User: The target is a CBS domain-containing protein from Chitinophagaceae: MVVCIFHDHGSRYVGKIYNDQWMMERGFLDVKTFRDIVNGRANQKLVTVTPGHIVSEAVELMKKHDIEQIPVMQDNELVGSLSESGLFQKIFSNPEIKNAKVSSVIEHAYPVVDFVTPVEKIGNLINKENGAVLAKDEKGEYHIVTKYDVIQSLAK

The starting binder is a nanobody: QVQLQESGGGLVMTGGSLRLSCAVSGRTLSVNFVAWFRQAPGKEREFVSGMYPKYDIAYSADSVKDRFTISRDKTKNTVYLQMNSLKPEDTAVYYCAAQVEQSPYSQLSPLAYDYWGQGTQVTVSS

Here is the predicted structure of the unmutated complex.
Amino acid sequence: MVVCIFHDHGSRYVGKIYNDQWMMERGFLDVKTFRDIVNGRANQKLVTVTPGHIVSEAVELMKKHDIEQIPVMQDNELVGSLSESGLFQKIFSNPEIKNAKVSSVIEHAYPVVDFVTPVEKIGNLINKENGAVLAKDEKGEYHIVTKYDVIQSLAK
Amino acid sequence: QVQLQESGGGLVMTGGSLRLSCAVSGRTLSVNFVAWFRQAPGKEREFVSGMYPKYDIAYSADSVKDRFTISRDKTKNTVYLQMNSLKPEDTAVYYCAAQVEQSPYSQLSPLAYDYWGQGTQVTVSS
């Protein structure tokens, strides 16, 4: 039996999580996952920067691609992130930062999940500290899911 | 199997400095990220600073980023936390933690870390 409480938190999930995962593994639940979000998109290249990029270059990439979050990658490994809001605060406080390296303003890396992770769990991981969630595919390449992607996957 | 040993804690006056050390031993090449956490009395463990030893890429919590610097000595497998301009609110037990592989938990969360040291006390007096 699944105990559900419908209000400001997710206490309904205790028994449900166990049963839902078992049923999902056997195909009884049609639950959207990270893979479903990725497969539902056109061939999109992950937009990233390196720690050696200049902050102004990262800002221009965010503007060009209309994104608020960008992963920082070194040798195809996730080593951090940048956020538009975080960069704004830093640049506003010290304009010289726009000419500094990304490594000087780098933020923590996004959570990394697997492709079968349910959209609901992805949504719970996305918050003001984590603007996105990544997953690594079988070829070792990263894919990103943002708040926007989660919202779009849940819209009719 | 990774072992972590903190040292360098102690009593210091407001405005003073301390350098904490975290000696990393065992399967050190498997370590993805090393972080410092701290826990004040009655509070939960909070992220202070961390780094990727392989790339020398580091970041710190906003509350300490202008005062604390994380670094490493590659030859000794030791990670340091240089703490400057210390304040009474920095008083806590400081823990070193190691992450072996990327996690579905935020690196700001203690749950993202596989190995922990025993902690070293830092006390900042006025």

Where do they meet?

Expert: With each chain numbered sequentially, the binder's CDR2 loop covers target Gln74, Asp75 and Val79 and reaches Ile106 to His108. CDR3 hydrogen-bonds to target Tyr142 and the backbones of Leu78, Ala109 and Val112. All structures and changes in binding here are computed, and no measurement confirms them.

User: Binder Tyr55 rests against target Gln74, Asp75 and Val79. What does Tyr55Asn do?

Expert: It is predicted to be severely damaging. The mutant cannot be placed reliably, so its contacts are unknown; asparagine may be too small to cover this patch.

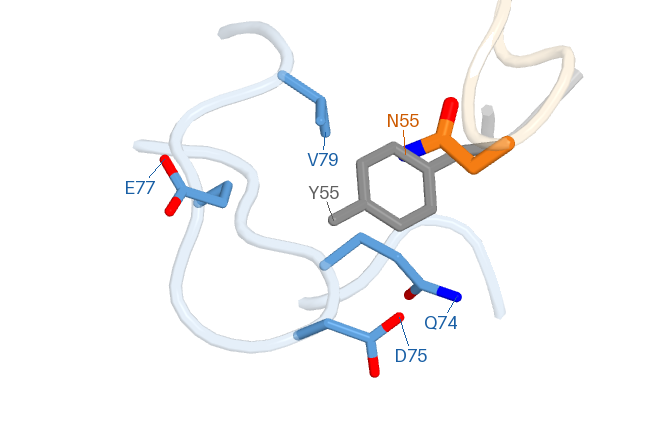
Tyr55Asn is shown by target Gln74, Asp75, Glu77 and Val79, with the old side chain gray, the new one orange and target residues blue. Only one of the repeated predictions is pictured each time, with dashes for its possible hydrogen bonds; some don't hold up in repeat predictions, and the text doesn't count them.

User: What about Tyr52Trp + Ser106His? Tyr52 contacts target Val79, while Ser106 grazes target His108, Pro111 and Asn130.

Expert: The pair is predicted to be tolerated, with no clear gain, so it is not kept. Trp52 adds a hydrogen bond to target Val79's backbone, and His106 meets Pro111 and Asn130. Contacts lost by binder Ile57 and Tyr59 may offset these additions.

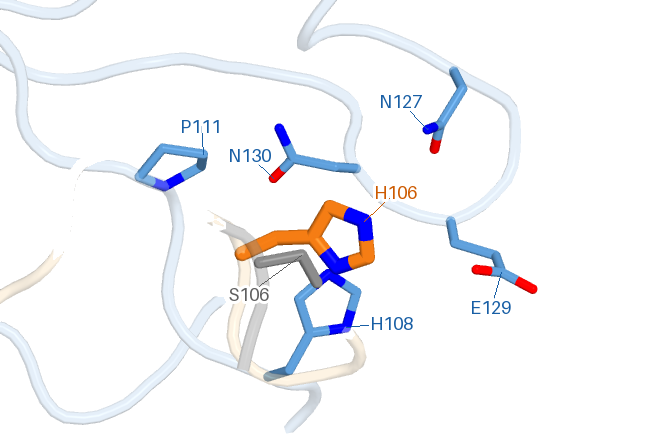
Ser106His is shown with target His108, Pro111 and Asn130.

User: And Asn32Asp + Gln102Tyr? Asn32, in CDR1, has no steady partner; Gln102 touches target Val112 and hydrogen-bonds to Tyr142 and Leu78's backbone.

Expert: The calculation strongly disfavors it and finds no dependable pose. Tyrosine may not fit glutamine's polar niche, or aspartate may repel target Glu77.

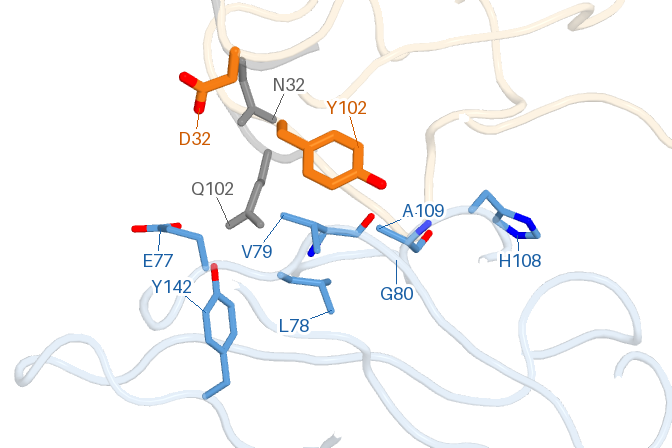
Asn32Asp + Gln102Tyr is overlaid on the earlier pose, near target Glu77, Leu78 and Tyr142.

User: How does Asn32Tyr + Ser103Gly fare? Asn32 lacks a partner, and Ser103 shares a backbone hydrogen bond with target Val112.

Expert: It is predicted to be highly advantageous and becomes the best design so far. Tyr32 touches target Glu77 and hydrogen-bonds to Leu78's backbone, while Gly103 keeps the Val112 bond. Binder Tyr52 and Tyr55 also gain hydrogen bonds. The longer side chain at 32 plausibly fills a gap, though the two substitutions' effects are not separated here.

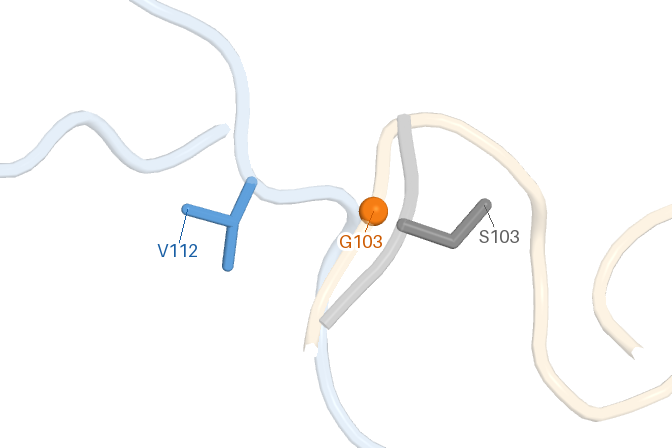
Ser103Gly is shown beside target Val112.

User: Tyr55 now also hydrogen-bonds to target Glu77 and Gln74's backbone. What happens with Tyr55Leu?

Expert: This mutant is heavily disfavored by the calculation. Leu55 still touches target Gln74 and Asp75 but loses Glu77, Val79 and both hydrogen bonds, suggesting that hydrocarbon alone suits this polar patch poorly.

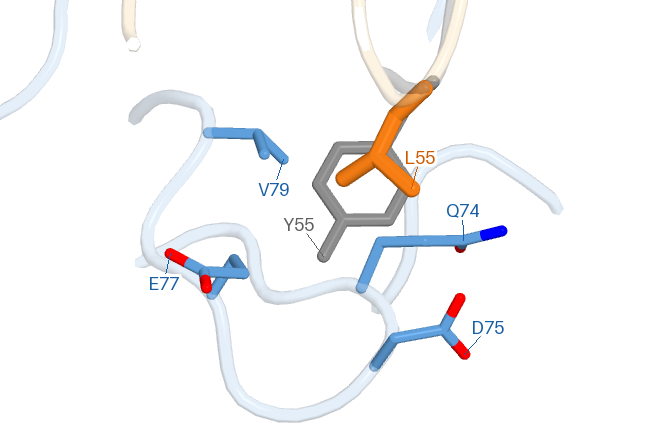
Tyr55Leu is shown with target Gln74, Asp75, Glu77 and Val79.

User: And Tyr55His, from those same contacts?

Expert: The calculation favors it, so His55 joins Tyr32 and Gly103 in the best design so far. Histidine lies against target Gln74, Asp75 and Val79 and hydrogen-bonds to Glu77. A ring with a hydrogen-bond donor seems to suit the site, though the contacts do not explain its edge over tyrosine.

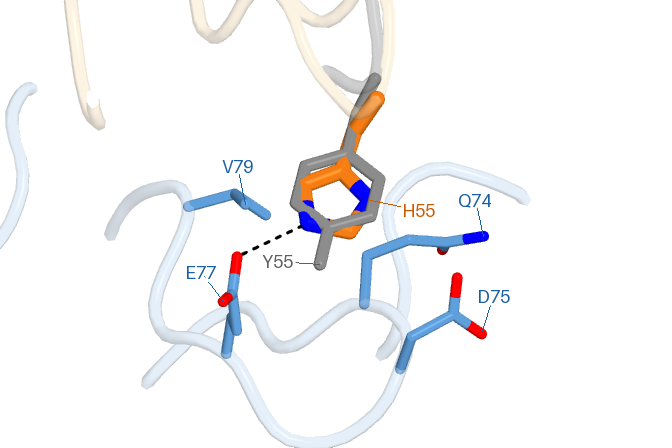
Tyr55His is shown with target Gln74, Asp75, Glu77 and Val79.

User: What of Tyr52Asn + Gly103Leu? Tyr52 leans on target Val79, and Gly103 bonds to target Val112.

Expert: It is predicted to be damaging. Leu103 preserves the backbone bond, but Asn52 only brushes target Glu77 and Val79. Lost ring contact is a likely cause, although leucine may contribute.

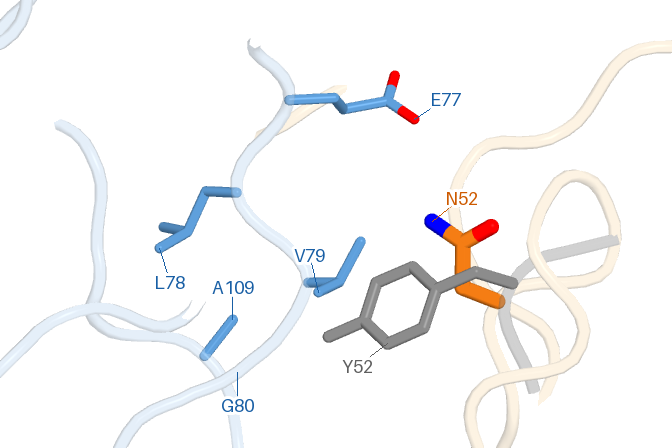
Tyr52Asn is shown near target Glu77, Leu78 and Val79.

User: What does Tyr52Leu alone do at that Val79 contact?

Expert: The calculation disfavors it. Leucine still reaches target Val79, so hydrophobic contact by itself appears insufficient.

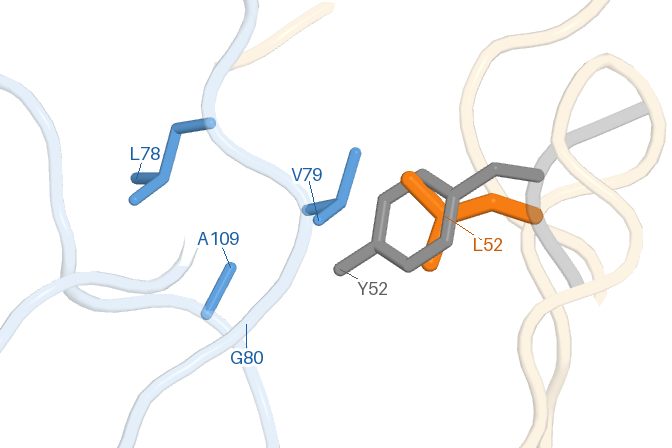
Tyr52Leu is shown near target Val79, Gly80 and Ala109.

User: And Tyr52Ile + His55Phe? Both original residues touch target Val79, and His55 bonds to Glu77.

Expert: This pair is predicted to be damaging. Ile52 retains target Val79, and Phe55 covers histidine's patch without the Glu77 hydrogen bond. The missing donor, the missing tyrosine or both could be responsible.

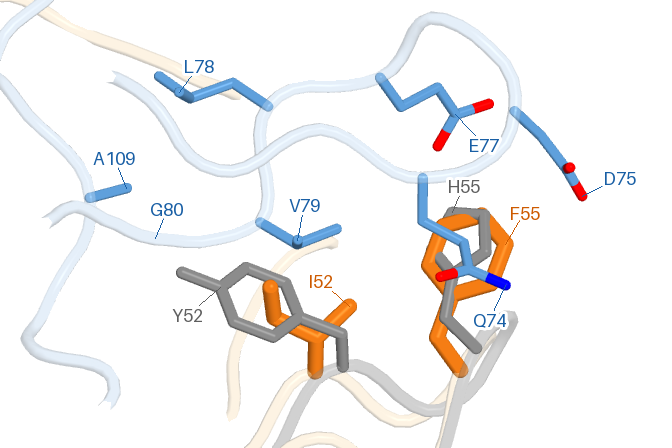
Tyr52Ile + His55Phe is shown with target Gln74, Asp75, Glu77 and Val79.

User: How about Tyr52Phe + Leu108Arg? Tyr52 meets target Val79, and binder Leu108 sits against target His108 and Glu129.

Expert: It is disfavored by the calculation. Phe52 keeps its contact, while Arg108 trades leucine's packing for a hydrogen bond to target His108. Either that trade or removal of tyrosine's hydroxyl may be the cost.

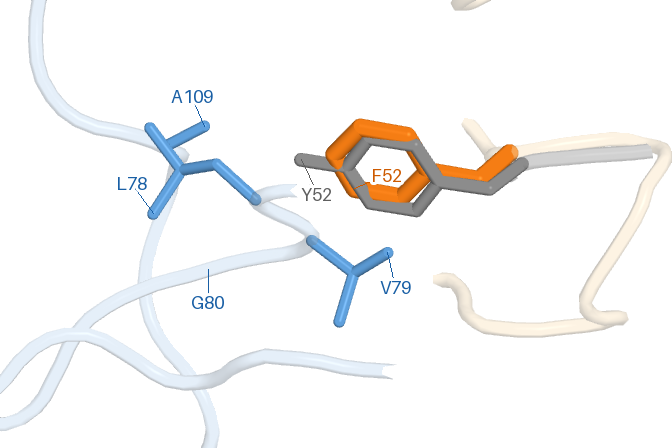
Tyr52Phe is shown near target Val79, Gly80 and Ala109.

User: And Tyr52Arg + Leu108Arg, replacing the same two residues?

Expert: The prediction is severely damaging, with no trustworthy placement of the binder. Only position 52 differs from the previous mutant, suggesting that a flexible, charged side chain is a poor neighbor for target Val79.

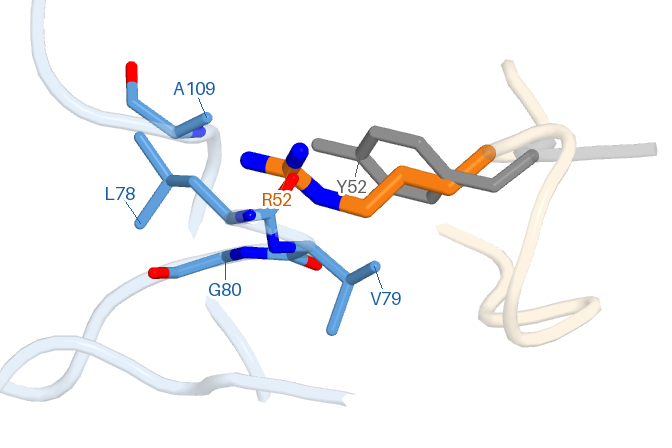
Tyr52Arg is overlaid on the earlier pose, near target Val79 and Ala109.

User: What does Leu108Gln do where leucine meets target His108 and Glu129?

Expert: The substitution is predicted to be damaging. Glutamine scarcely reaches either residue, which suggests that leucine's nonpolar bulk is useful even beside polar partners.

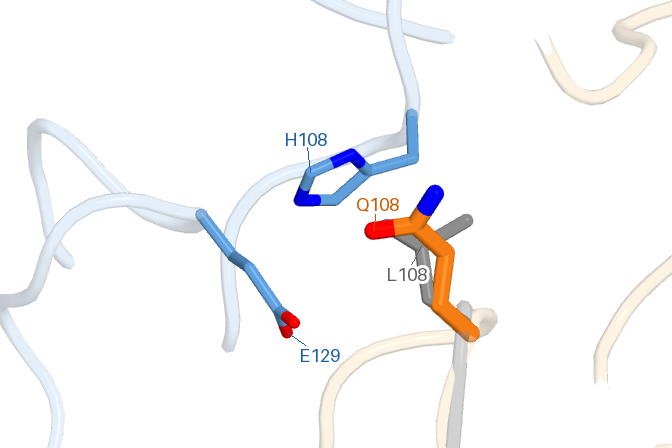
Leu108Gln is shown with target His108 and Glu129.

User: What about Tyr32Phe + Gly103Lys? The old residues hydrogen-bond to the backbones of target Leu78 and Val112, respectively.

Expert: The calculation disfavors this mutant. Phe32, lacking the hydroxyl, has no steady contact, and Lys103 loses its bond, merely skimming target Pro111 and Val112. Either loss could explain the result.

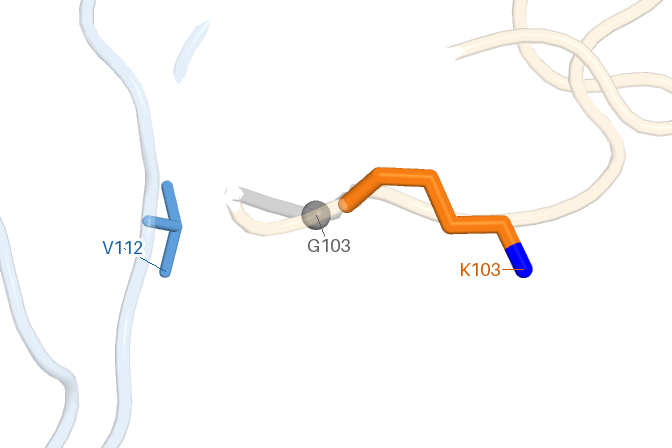
Gly103Lys is shown beside target Val112.

User: Ser106 lightly touches target His108, Glu129 and Asn130. How does Ser106Asp fare?

Expert: It is predicted to be tolerated, about level with the best design so far, and is not adopted. Asp106 hydrogen-bonds to target Asn130, but binder Lys54 loses a salt bridge to target Glu77, perhaps cancelling the gain.

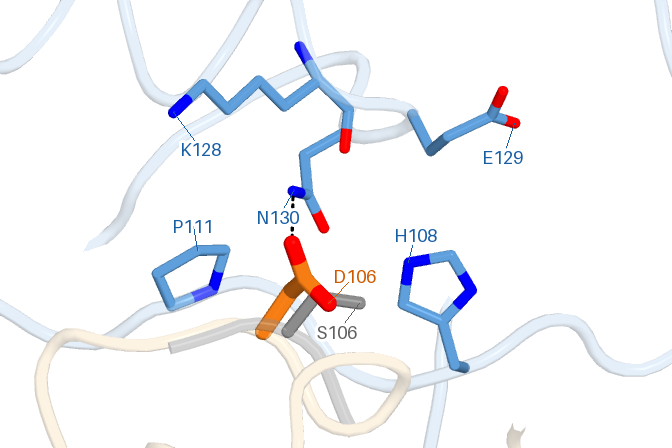
Ser106Asp is shown with target His108, Glu129 and Asn130.

User: And Ala58Ser + Gly103Ser? Ala58 grazes target Ile106, and Gly103 has its backbone bond to Val112.

Expert: The calculation is neutral, and neither is carried forward. Ser58 remains peripheral and Ser103 keeps the bond. Since serine returns without evident cost, Tyr32 probably supplies most of the gain from Asn32Tyr + Ser103Gly.

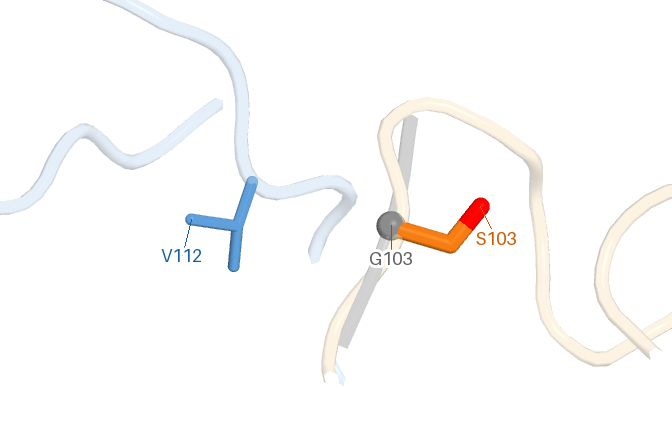
Gly103Ser is shown beside target Val112.

User: What happens with Gly103Ser + Pro104Ile? Beside Gly103's bond, Pro104 makes only faint contact with target Pro111, Val112, Val113 and Leu125.

Expert: It is predicted to be very damaging. Ser103 holds the bond and Ile104 meets target Val113, so the contacts do not explain it. Serine is tolerated in the previous mutant, which points to position 104, where proline's rigidity may shape CDR3.

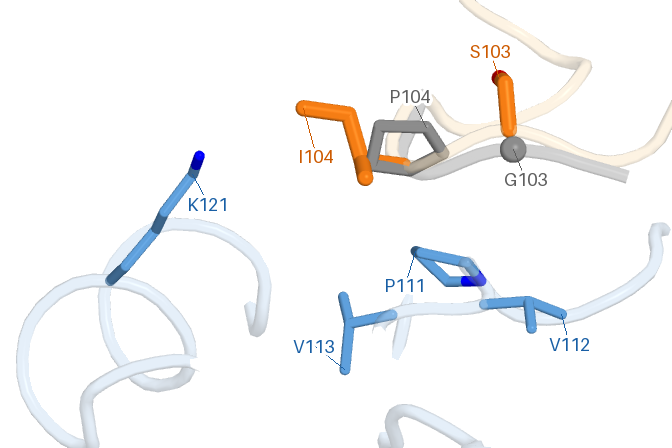
Gly103Ser + Pro104Ile is shown with target Pro111, Val112, Val113 and Lys121.

User: Which design is best overall?

Expert: Asn32Tyr + Tyr55His + Ser103Gly is strongly favored over the start by the calculation, with a confidently predicted interface: QVQLQESGGGLVMTGGSLRLSCAVSGRTLSVYFVAWFRQAPGKEREFVSGMYPKHDIAYSADSVKDRFTISRDKTKNTVYLQMNSLKPEDTAVYYCAAQVEQGPYSQLSPLAYDYWGQGTQVTVSS

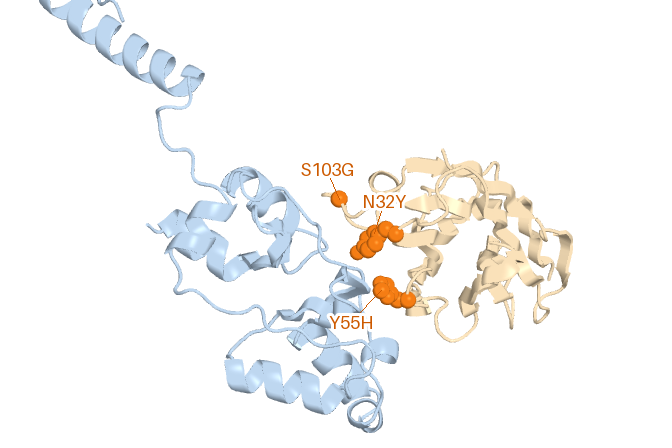
The whole complex is shown with the target pale blue, the binder pale orange and the changed side chains as orange spheres.

User: What does this target want from a binder?

Expert: The predictions favor rings with hydrogen-bond donors along the target's Glu77 to Val79 strand. Binder Tyr32 reaches Leu78's backbone, Tyr52 covers Val79, and His55 bonds to Glu77, which also pairs with binder Lys54. Alongside, binder Ile57 contacts target Pro51, and Tyr59 contacts target Glu107 and His108.

In CDR3, they favor keeping Gln102 and Gln107 for hydrogen bonds to target Tyr142 and Ala109's backbone. They also favor glycine or serine at 103 for the backbone bond to target Val112, proline at 104, and nonpolar leucine at 108. Binder positions 58 and 106 appear more permissive.

They argue against asparagine or leucine at 55, replacing Tyr52 with a nonaromatic residue, and making 108 polar. Removing Tyr32's hydroxyl or Pro104's ring also looks costly, though that evidence comes from paired substitutions.